Mutational analysis of a nanobody designed against a bacterial SRPBCC family protein

The target was a bacterial SRPBCC family protein.

Target sequence: MLKVFVSSVIPAPADQVWAIVRDFNDMPSWHPIVTRSTIEGGKASDCIGCIRSLTLADGVKVREQLLSLSDYDYNFSYCILESGLDVENYVAKVEFTPVTDSDHTFGRWSVEFDTPPGKEQEMADIISRTVFQDGFDALKKHFQARD

Starting nanobody, numbered sequentially along the chain: QVQLVESGGGLVQAGDSLRLSCAASGRTVFTLADGWFRQALGKEREFVAVIILKDRDTYYTDSVKGRFTISRDNAKNTVYLQMNSLKPEDTAVYYCARALSWVGDVGNFEGYVDYWGQGTQVTVSS

A model of the two together, with the target as the first chain:
Amino acid sequence: MLKVFVSSVIPAPADQVWAIVRDFNDMPSWHPIVTRSTIEGGKASDCIGCIRSLTLADGVKVREQLLSLSDYDYNFSYCILESGLDVENYVAKVEFTPVTDSDHTFGRWSVEFDTPPGKEQEMADIISRTVFQDGFDALKKHFQARD
Amino acid sequence: QVQLVESGGGLVQAGDSLRLSCAASGRTVFTLADGWFRQALGKEREFVAVIILKDRDTYYTDSVKGRFTISRDNAKNTVYLQMNSLKPEDTAVYYCARALSWVGDVGNFEGYVDYWGQGTQVTVSS
């Protein structure tokens, strides 16, 4: 079983960052890899057990299920039900903590998963960079306009 | 892993058109940008075009603007370069390139490239 962990500091208050990320169905509005998301079965996007059907920028489809959500602690967890990816038993968590002296946000994104033999480093590198770090970088850019 | 194979190159006359294709094989995950570079004999490899897959925004080097069009077919996992009004100065080996990271600075797209094709020759005679 592999573990991936990425952290980042986002230059915005935690409640503002959380307001964007907490919507399980709104990933396309902020994450560079996701073009479309729908919640299956007409469920609310904050309903535990709801499933988001994602379309990625390259056309790959992914189904993910919300496992937990805490507005008090600024975290949620999810798993992959189906994907075209070489991952199994994929369980991830996103967490945000206020950095009190700057009023910025410490973000943490972690996952545990399995791969076919020989794919371990490749998949860990792709997830940490393309999913986790790129996601944090896009959030940073959202709150820190170039000018 | 991912293999990129270019096709569609050849010998043409100035003013002609060509369409390059770059097919990807193997597992493709989290592709965020596809692009084209070219290398003329005795010169450094130079950027030609890039497409950012999420928004399908396109960017070109100045010498090809208005003549070349990059596009992508997600279903075929294939990127194209339509080259119109070809000039002898376009003679080069053309390489397709794929990035698995968000390209935050298009001016440095080469630094994001994870996979390169083997190249296809385009020769434009006067």
């Amino acid at each position: 079983m592999l573990k991936v962990f990425v952290s980042s500091v986002i230059p915005a208050p935690a409640d503002q960052v959380w307001a964007i990320v907490r919507d399980f169905n709104d990933m396309p509005s902020w994450h560079p890899i996701v073009t479309r998301s729908t919640i299956e079965g007409g469920k609310a996007s904050d309903c535990i057990g709801c499933i988001r059907s994602l379309t990625l920028a390259d056309g790959v489809k992914v189904r993910e299920q919300l496992l937990s959500l805490s507005d008090y602690d600024y975290n949620f967890s999810y798993c992959i039900l189906e994907s075209g990816l070489d991952v199994e038993n994929y369980v991830a968590k996103v967490e945000f903590t206020p950095v009190t002296d700057s009023d910025h946000t410490f973000g943490r994104w972690s996952v545990e998963f399995d791969t076919p033999p020989g794919k371990e480093q490749e998949m860990a590198d792709i997830i940490s960079r393309t999913v986790f770090q790129d996601g944090f970088d896009a959030l940073k850019k959202h709150f820190q306009a170039r000018d | 892993q991912v293999q990129l194979v270019e096709s569609g190159g050849g010998l043409v006359q100035a003013g002609d058109s060509l369409r390059l294709s770059c097919a990807a094989s193997g597992r493709t995950v989290f592709t965020l940008a596809d692009g084209w570079f070219r290398q003329a004999l005795g010169k450094e490899r130079e950027f030609v075009a890039v497409i950012i897959l999420k928004d399908r925004d396109t960017y070109y080097t100045d010498s090809v603007k208005g003549r070349f069009t990059i596009s992508r077919d997600n279903a075929k996992n294939t990127v194209y370069l339509q080259m119109n009004s070809l000039k002898p100065e376009d003679t080069a080996v053309y390489y397709c390139a794929r990035a698995l990271s968000w390209v935050g600075d298009v001016g440095n797209f080469e630094g994001y490239v994870d996979y390169w094709g083997q190249g296809t020759q385009v020769t434009v005679s006067s």

All structures and outcomes described here were predicted by a model, and none was measured experimentally.

1. The CDR1 mutation F30→I was disfavored by the calculation, so the starting design remained the baseline. F30 had rested against target I33, L56, L85, I126, T130 and V131, with a backbone hydrogen bond to target D58. Isoleucine lost I126, V131 and the hydrogen bond, suggesting that it was too small to fill this largely hydrophobic site.

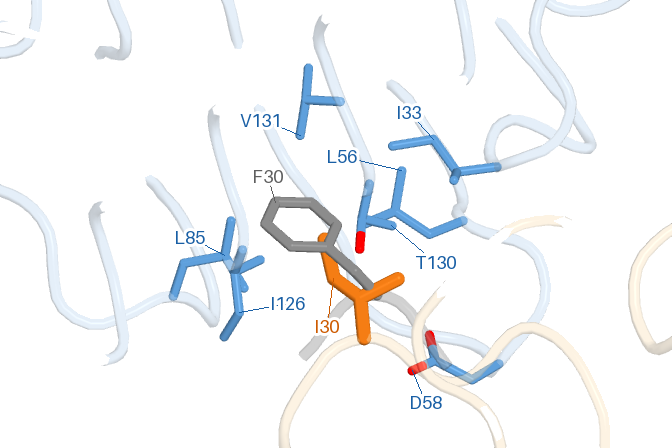
F30→I is shown with the old side chain in gray, the new one in orange and target I33, L56, D58, L85, I126, T130 and V131 in blue. Here and below, any dashes link polar atoms that lie close in one sampled model; the discussion ignores those that don't recur across predictions.

2. L100→K, in CDR3, underperformed in silico and was not kept. The backbone hydrogen bond to target T130 survived, but the packing against target I126 disappeared. A charged side chain was probably a poorer partner than leucine for that nonpolar residue.

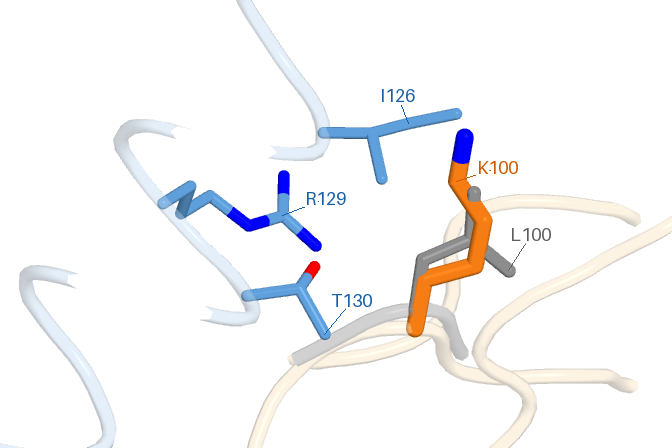
L100→K is shown beside target I126, R129 and T130.

3. W102→L, also in CDR3, was predicted to be neutral, and the baseline stood. Tryptophan had covered target P32 and the helical residues D134, D137, A138 and K141. Leucine reached only P32 and D134, keeping the backbone hydrogen bond to D134, while binder R27 gained a hydrogen bond to the backbone of target G84. Either that bond compensated or the lost packing had contributed little.

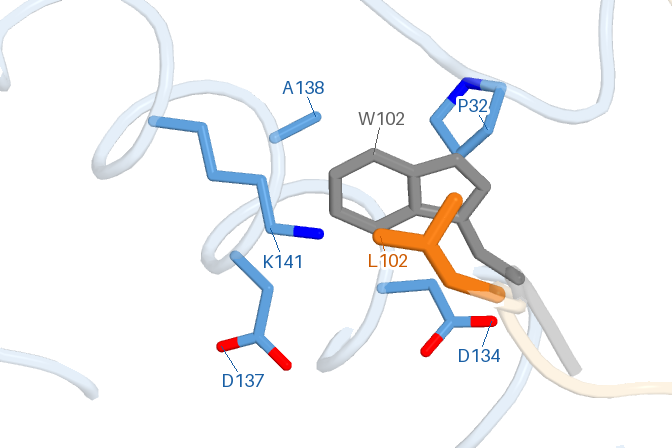
W102→L is shown with target P32, D134, D137, A138 and K141.

4. The CDR2 mutation L53→E was predicted to be highly damaging and was discarded. Leucine had lain against target A57 and D58. The mutant could not be placed reliably on the target, so repulsion between the glutamate and D58 was a plausible but unconfirmed cause.

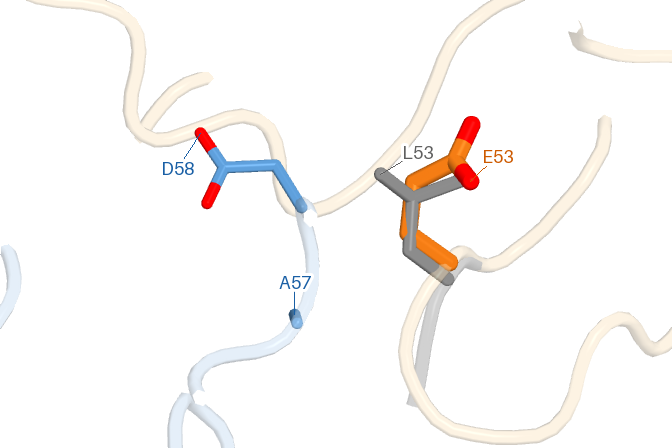
L53→E is shown near target A57 and D58.

5. T28→V, in CDR1, was favored by the calculation and entered the baseline. Threonine had only grazed target D58 and V60, and valine grazed D58 alone. Neighboring binder R27 gained a hydrogen bond to the backbone of target G84, so the benefit may have come indirectly through the loop's conformation. The same bond had appeared in step 3 without a net gain, however.

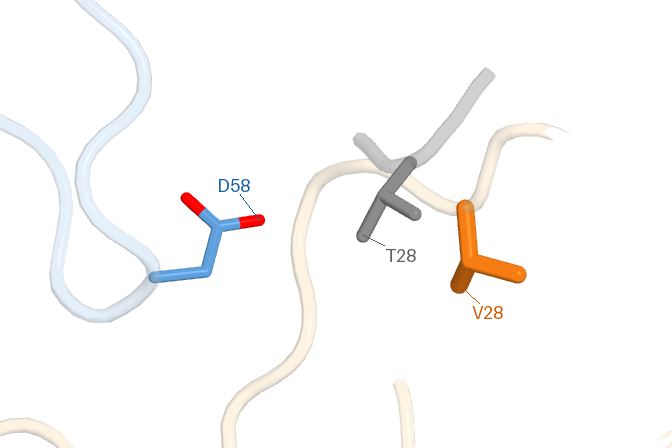
T28→V is shown next to target D58.

6. The calculation disfavored T31→N in CDR1, and threonine was retained. Asparagine preserved the backbone hydrogen bond to target D58 and added packing against it, but binder R27 lost its bond to target G84. The extra local contact may have come at the expense of the loop's overall fit.

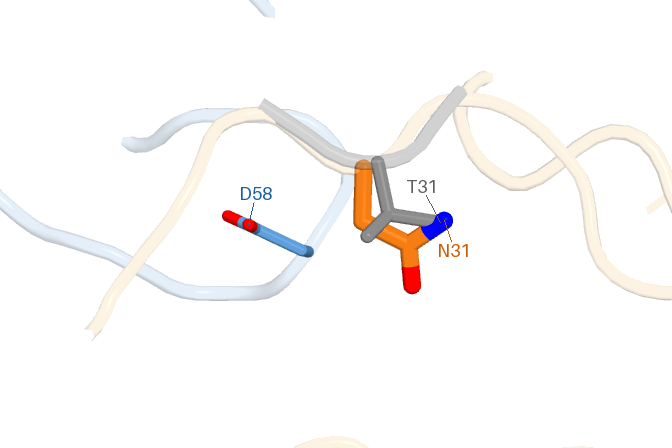
T31→N is shown with target D58.

7. S101→R, in CDR3, was predicted to be beneficial and was carried forward. Serine had formed a hydrogen bond with target R129, whereas arginine lay against that residue, bringing like charges close together. Arginine side chains can stack, and binder D114, which formed a salt bridge with R129, may have eased the repulsion enough for the packing to pay off.

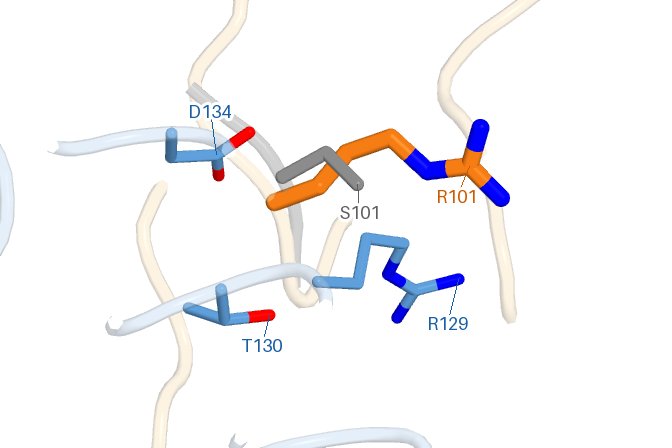
S101→R is shown alongside target R129, T130 and D134.

8. V29→P in CDR1 and W102→N in CDR3 together underperformed in silico, leaving the baseline unchanged. V29 had nestled against target V60 and L85, while proline made only glancing contact with target D58, L85 and I126. N102 kept its contacts with target P32 and D134 but lost D137, A138 and K141, and binder N74 gained contact with target G59. The neutral result of shortening residue 102 in step 3 pointed toward proline as the cause, although this step did not separate the two.

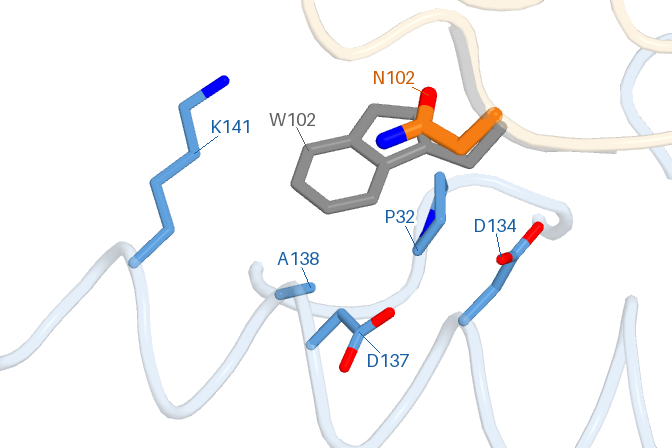
W102→N is shown with target P32, D134, D137, A138 and K141.

9. The CDR3 pair W102→N and G104→W outperformed the baseline in silico, and both mutations were adopted. N102 retained packing on target P32 and the backbone hydrogen bond to target D134. Where G104 had merely brushed target K141, W104 spread across D134, D137, A138 and K141, the helical surface that W102 had vacated. Binder K54 and N74 also gained packing on target T35 and G59, respectively. Position 104 may have offered tryptophan a better approach to the helix, but the gain could be assigned only to the pair.

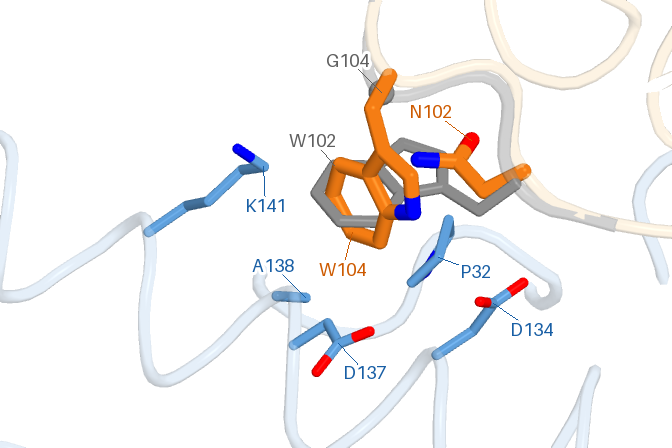
W102→N and G104→W are shown against target P32, D134, D137, A138 and K141.

10. Combining T31→S in CDR1 with Y115→G in CDR3 was predicted to be strongly deleterious, and neither was kept. Serine maintained the backbone hydrogen bond to target D58, and glycine gave up only a marginal contact with target E122. Elsewhere, binder R27 lost its bond to target G84, and binder V29 and L32 lost their packing on target V60 and P32, respectively. These scattered losses suggested a shift in the loops, which either mutation could have caused.

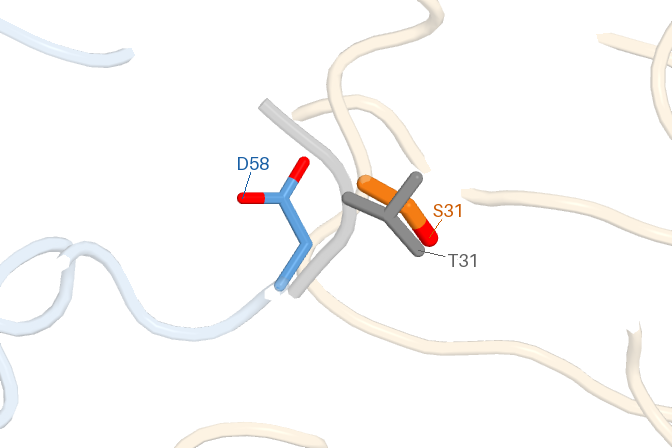
T31→S is shown beside target D58.

11. L53→Y with W104→R was heavily disfavored by the calculation and was rejected. In the baseline, L53 had contacted target A57 and D58, and W104 had covered the target helix from D134 to K141. No dependable binding arrangement emerged for the double mutant, so contacts could not show how much each mutation cost.

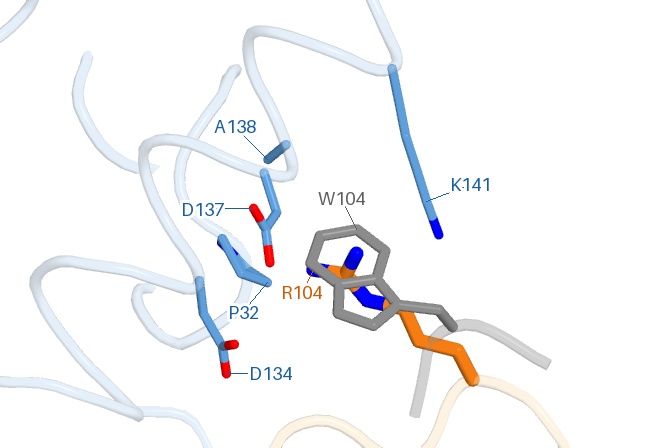
W104→R is shown with target P32, D134, D137, A138 and K141.

12. The design carrying L53→F and Y115→W underperformed in silico and was set aside. Phenylalanine met target A57 and D58 as leucine had, while W115 made no stable contact in place of tyrosine's faint one with target E122. Binder V29 also lost its packing on target V60. The bulkier side chains may have nudged the binder out of position, but neither was tested alone.

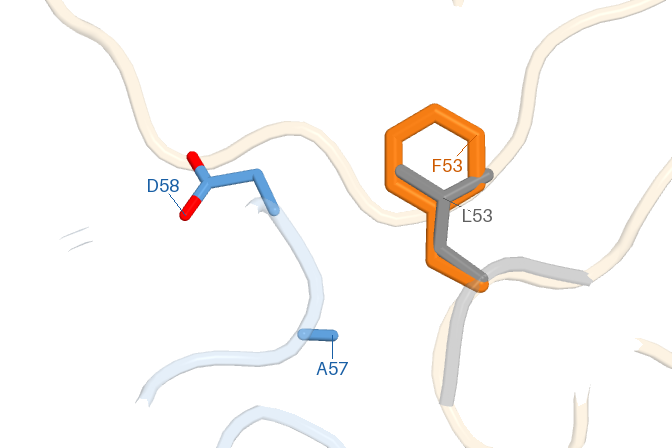
L53→F is shown next to target A57 and D58.

13. L32→Y, in CDR1, was predicted to be severely damaging, so leucine stayed. Tyrosine kept the packing on target P32 and I33 and extended to T130 and D134, forming hydrogen bonds with the T130 backbone and with D134. Binder T31 also gained packing on target D58. However, binder F30 lost contact with target I33, binder W104 lost target D134, and binder L100 lost its backbone hydrogen bond to target R129. The larger ring apparently made its new contacts by displacing more valuable ones in CDR1 and CDR3.

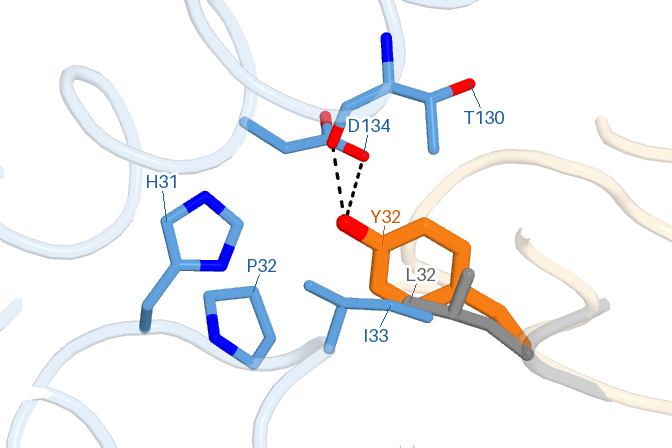
L32→Y is shown among target H31, P32, I33, T130 and D134.

14. On its own, W104→R was disfavored by the calculation and was not adopted. Arginine formed a salt bridge with target D137 in place of tryptophan's packing across D134, D137, A138 and K141. Binder N102 gained packing on target D134, while binder L32 lost target P32. Although this helix carried several charges, broad coverage seemed to matter more than charge pairing.

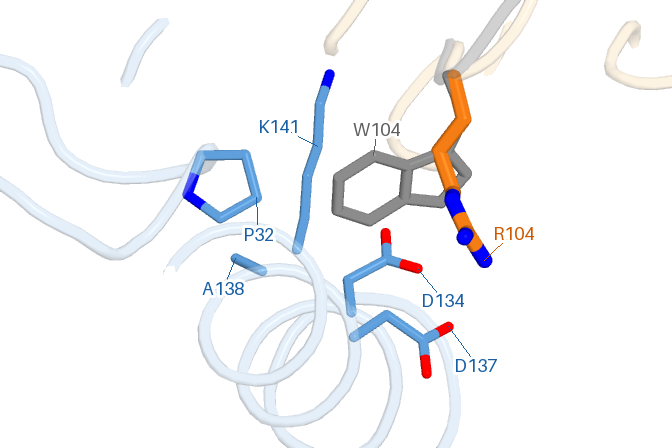
W104→R is shown facing target P32, D134, D137, A138 and K141.

15. W104→Y was predicted to be deleterious, and tryptophan was retained. Tyrosine lay against target D137 and K141 and formed a hydrogen bond with the A138 backbone, but did not pack on D134 or A138. Binder L32 lost target P32, and binder L100 lost its backbone bond to target R129. The smaller ring probably covered too little of the helix.

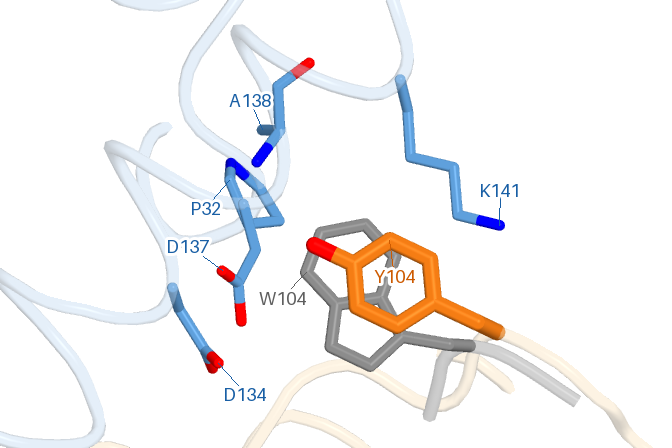
W104→Y is shown with target P32, D134, D137, A138 and K141.

16. The CDR3 mutations R101→P and D114→T together underperformed in silico by a wide margin and were discarded. Both the packing of R101 and the salt bridge of D114 with target R129 were lost. Proline only skimmed target R129, T130 and D134, and threonine made no persistent contact. Binder L100 also lost its backbone bond to R129, and binder L32 lost target P32. The release of R129 was a likely cause, though the share of each mutation was unresolved.

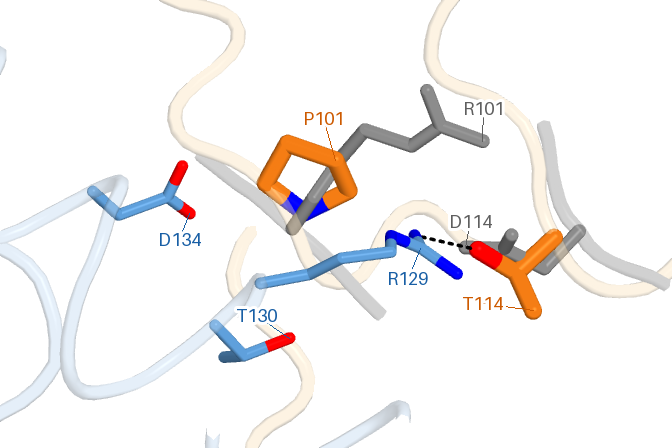
R101→P and D114→T are shown near target R129, T130 and D134.

The best design was the baseline established in step 9, which carried T28→V, S101→R, W102→N and G104→W. The calculation strongly favored it over the starting nanobody, and its interface was modelled with confidence.

Final sequence: QVQLVESGGGLVQAGDSLRLSCAASGRVVFTLADGWFRQALGKEREFVAVIILKDRDTYYTDSVKGRFTISRDNAKNTVYLQMNSLKPEDTAVYYCARALRNVWDVGNFEGYVDYWGQGTQVTVSS

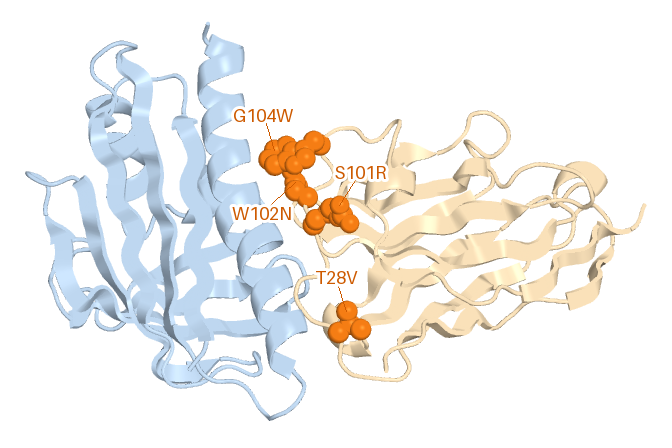
The final complex is shown with the target in pale blue, the binder in pale orange and the side chains that differ from the start as orange spheres.

Overall, the predictions favored hydrophobic CDR1 side chains of matched size on the target patch around I33, L56, V60, L85, I126 and V131. Binder F30 spanned the patch better than isoleucine, flanked by V29 and by L32, where tyrosine was strongly disfavored despite its extra contacts. Binder L53 suited target A57 and D58, whereas glutamate there did not. Polar contacts surrounded this core, from binder R27 to target G84 and D86, from binder K54 to the target backbone at P28, H31 and V34, and from binder N74 to the backbone of target A57. These three binder positions were never varied.

In CDR3, the predictions favored tryptophan at 104 across the target helix from D134 to K141, paired with the smaller N102. They also favored holding target R129 through the binder's L100 backbone, R101 packing and acidic D114. The single changes to avoid included arginine or tyrosine at 104, lysine at 100 and, in CDR1, asparagine at 31. Proline at 29 or 101, aromatic residues at 53 and replacements of D114 or Y115 appeared only in disfavored pairs, so the case against each was less certain.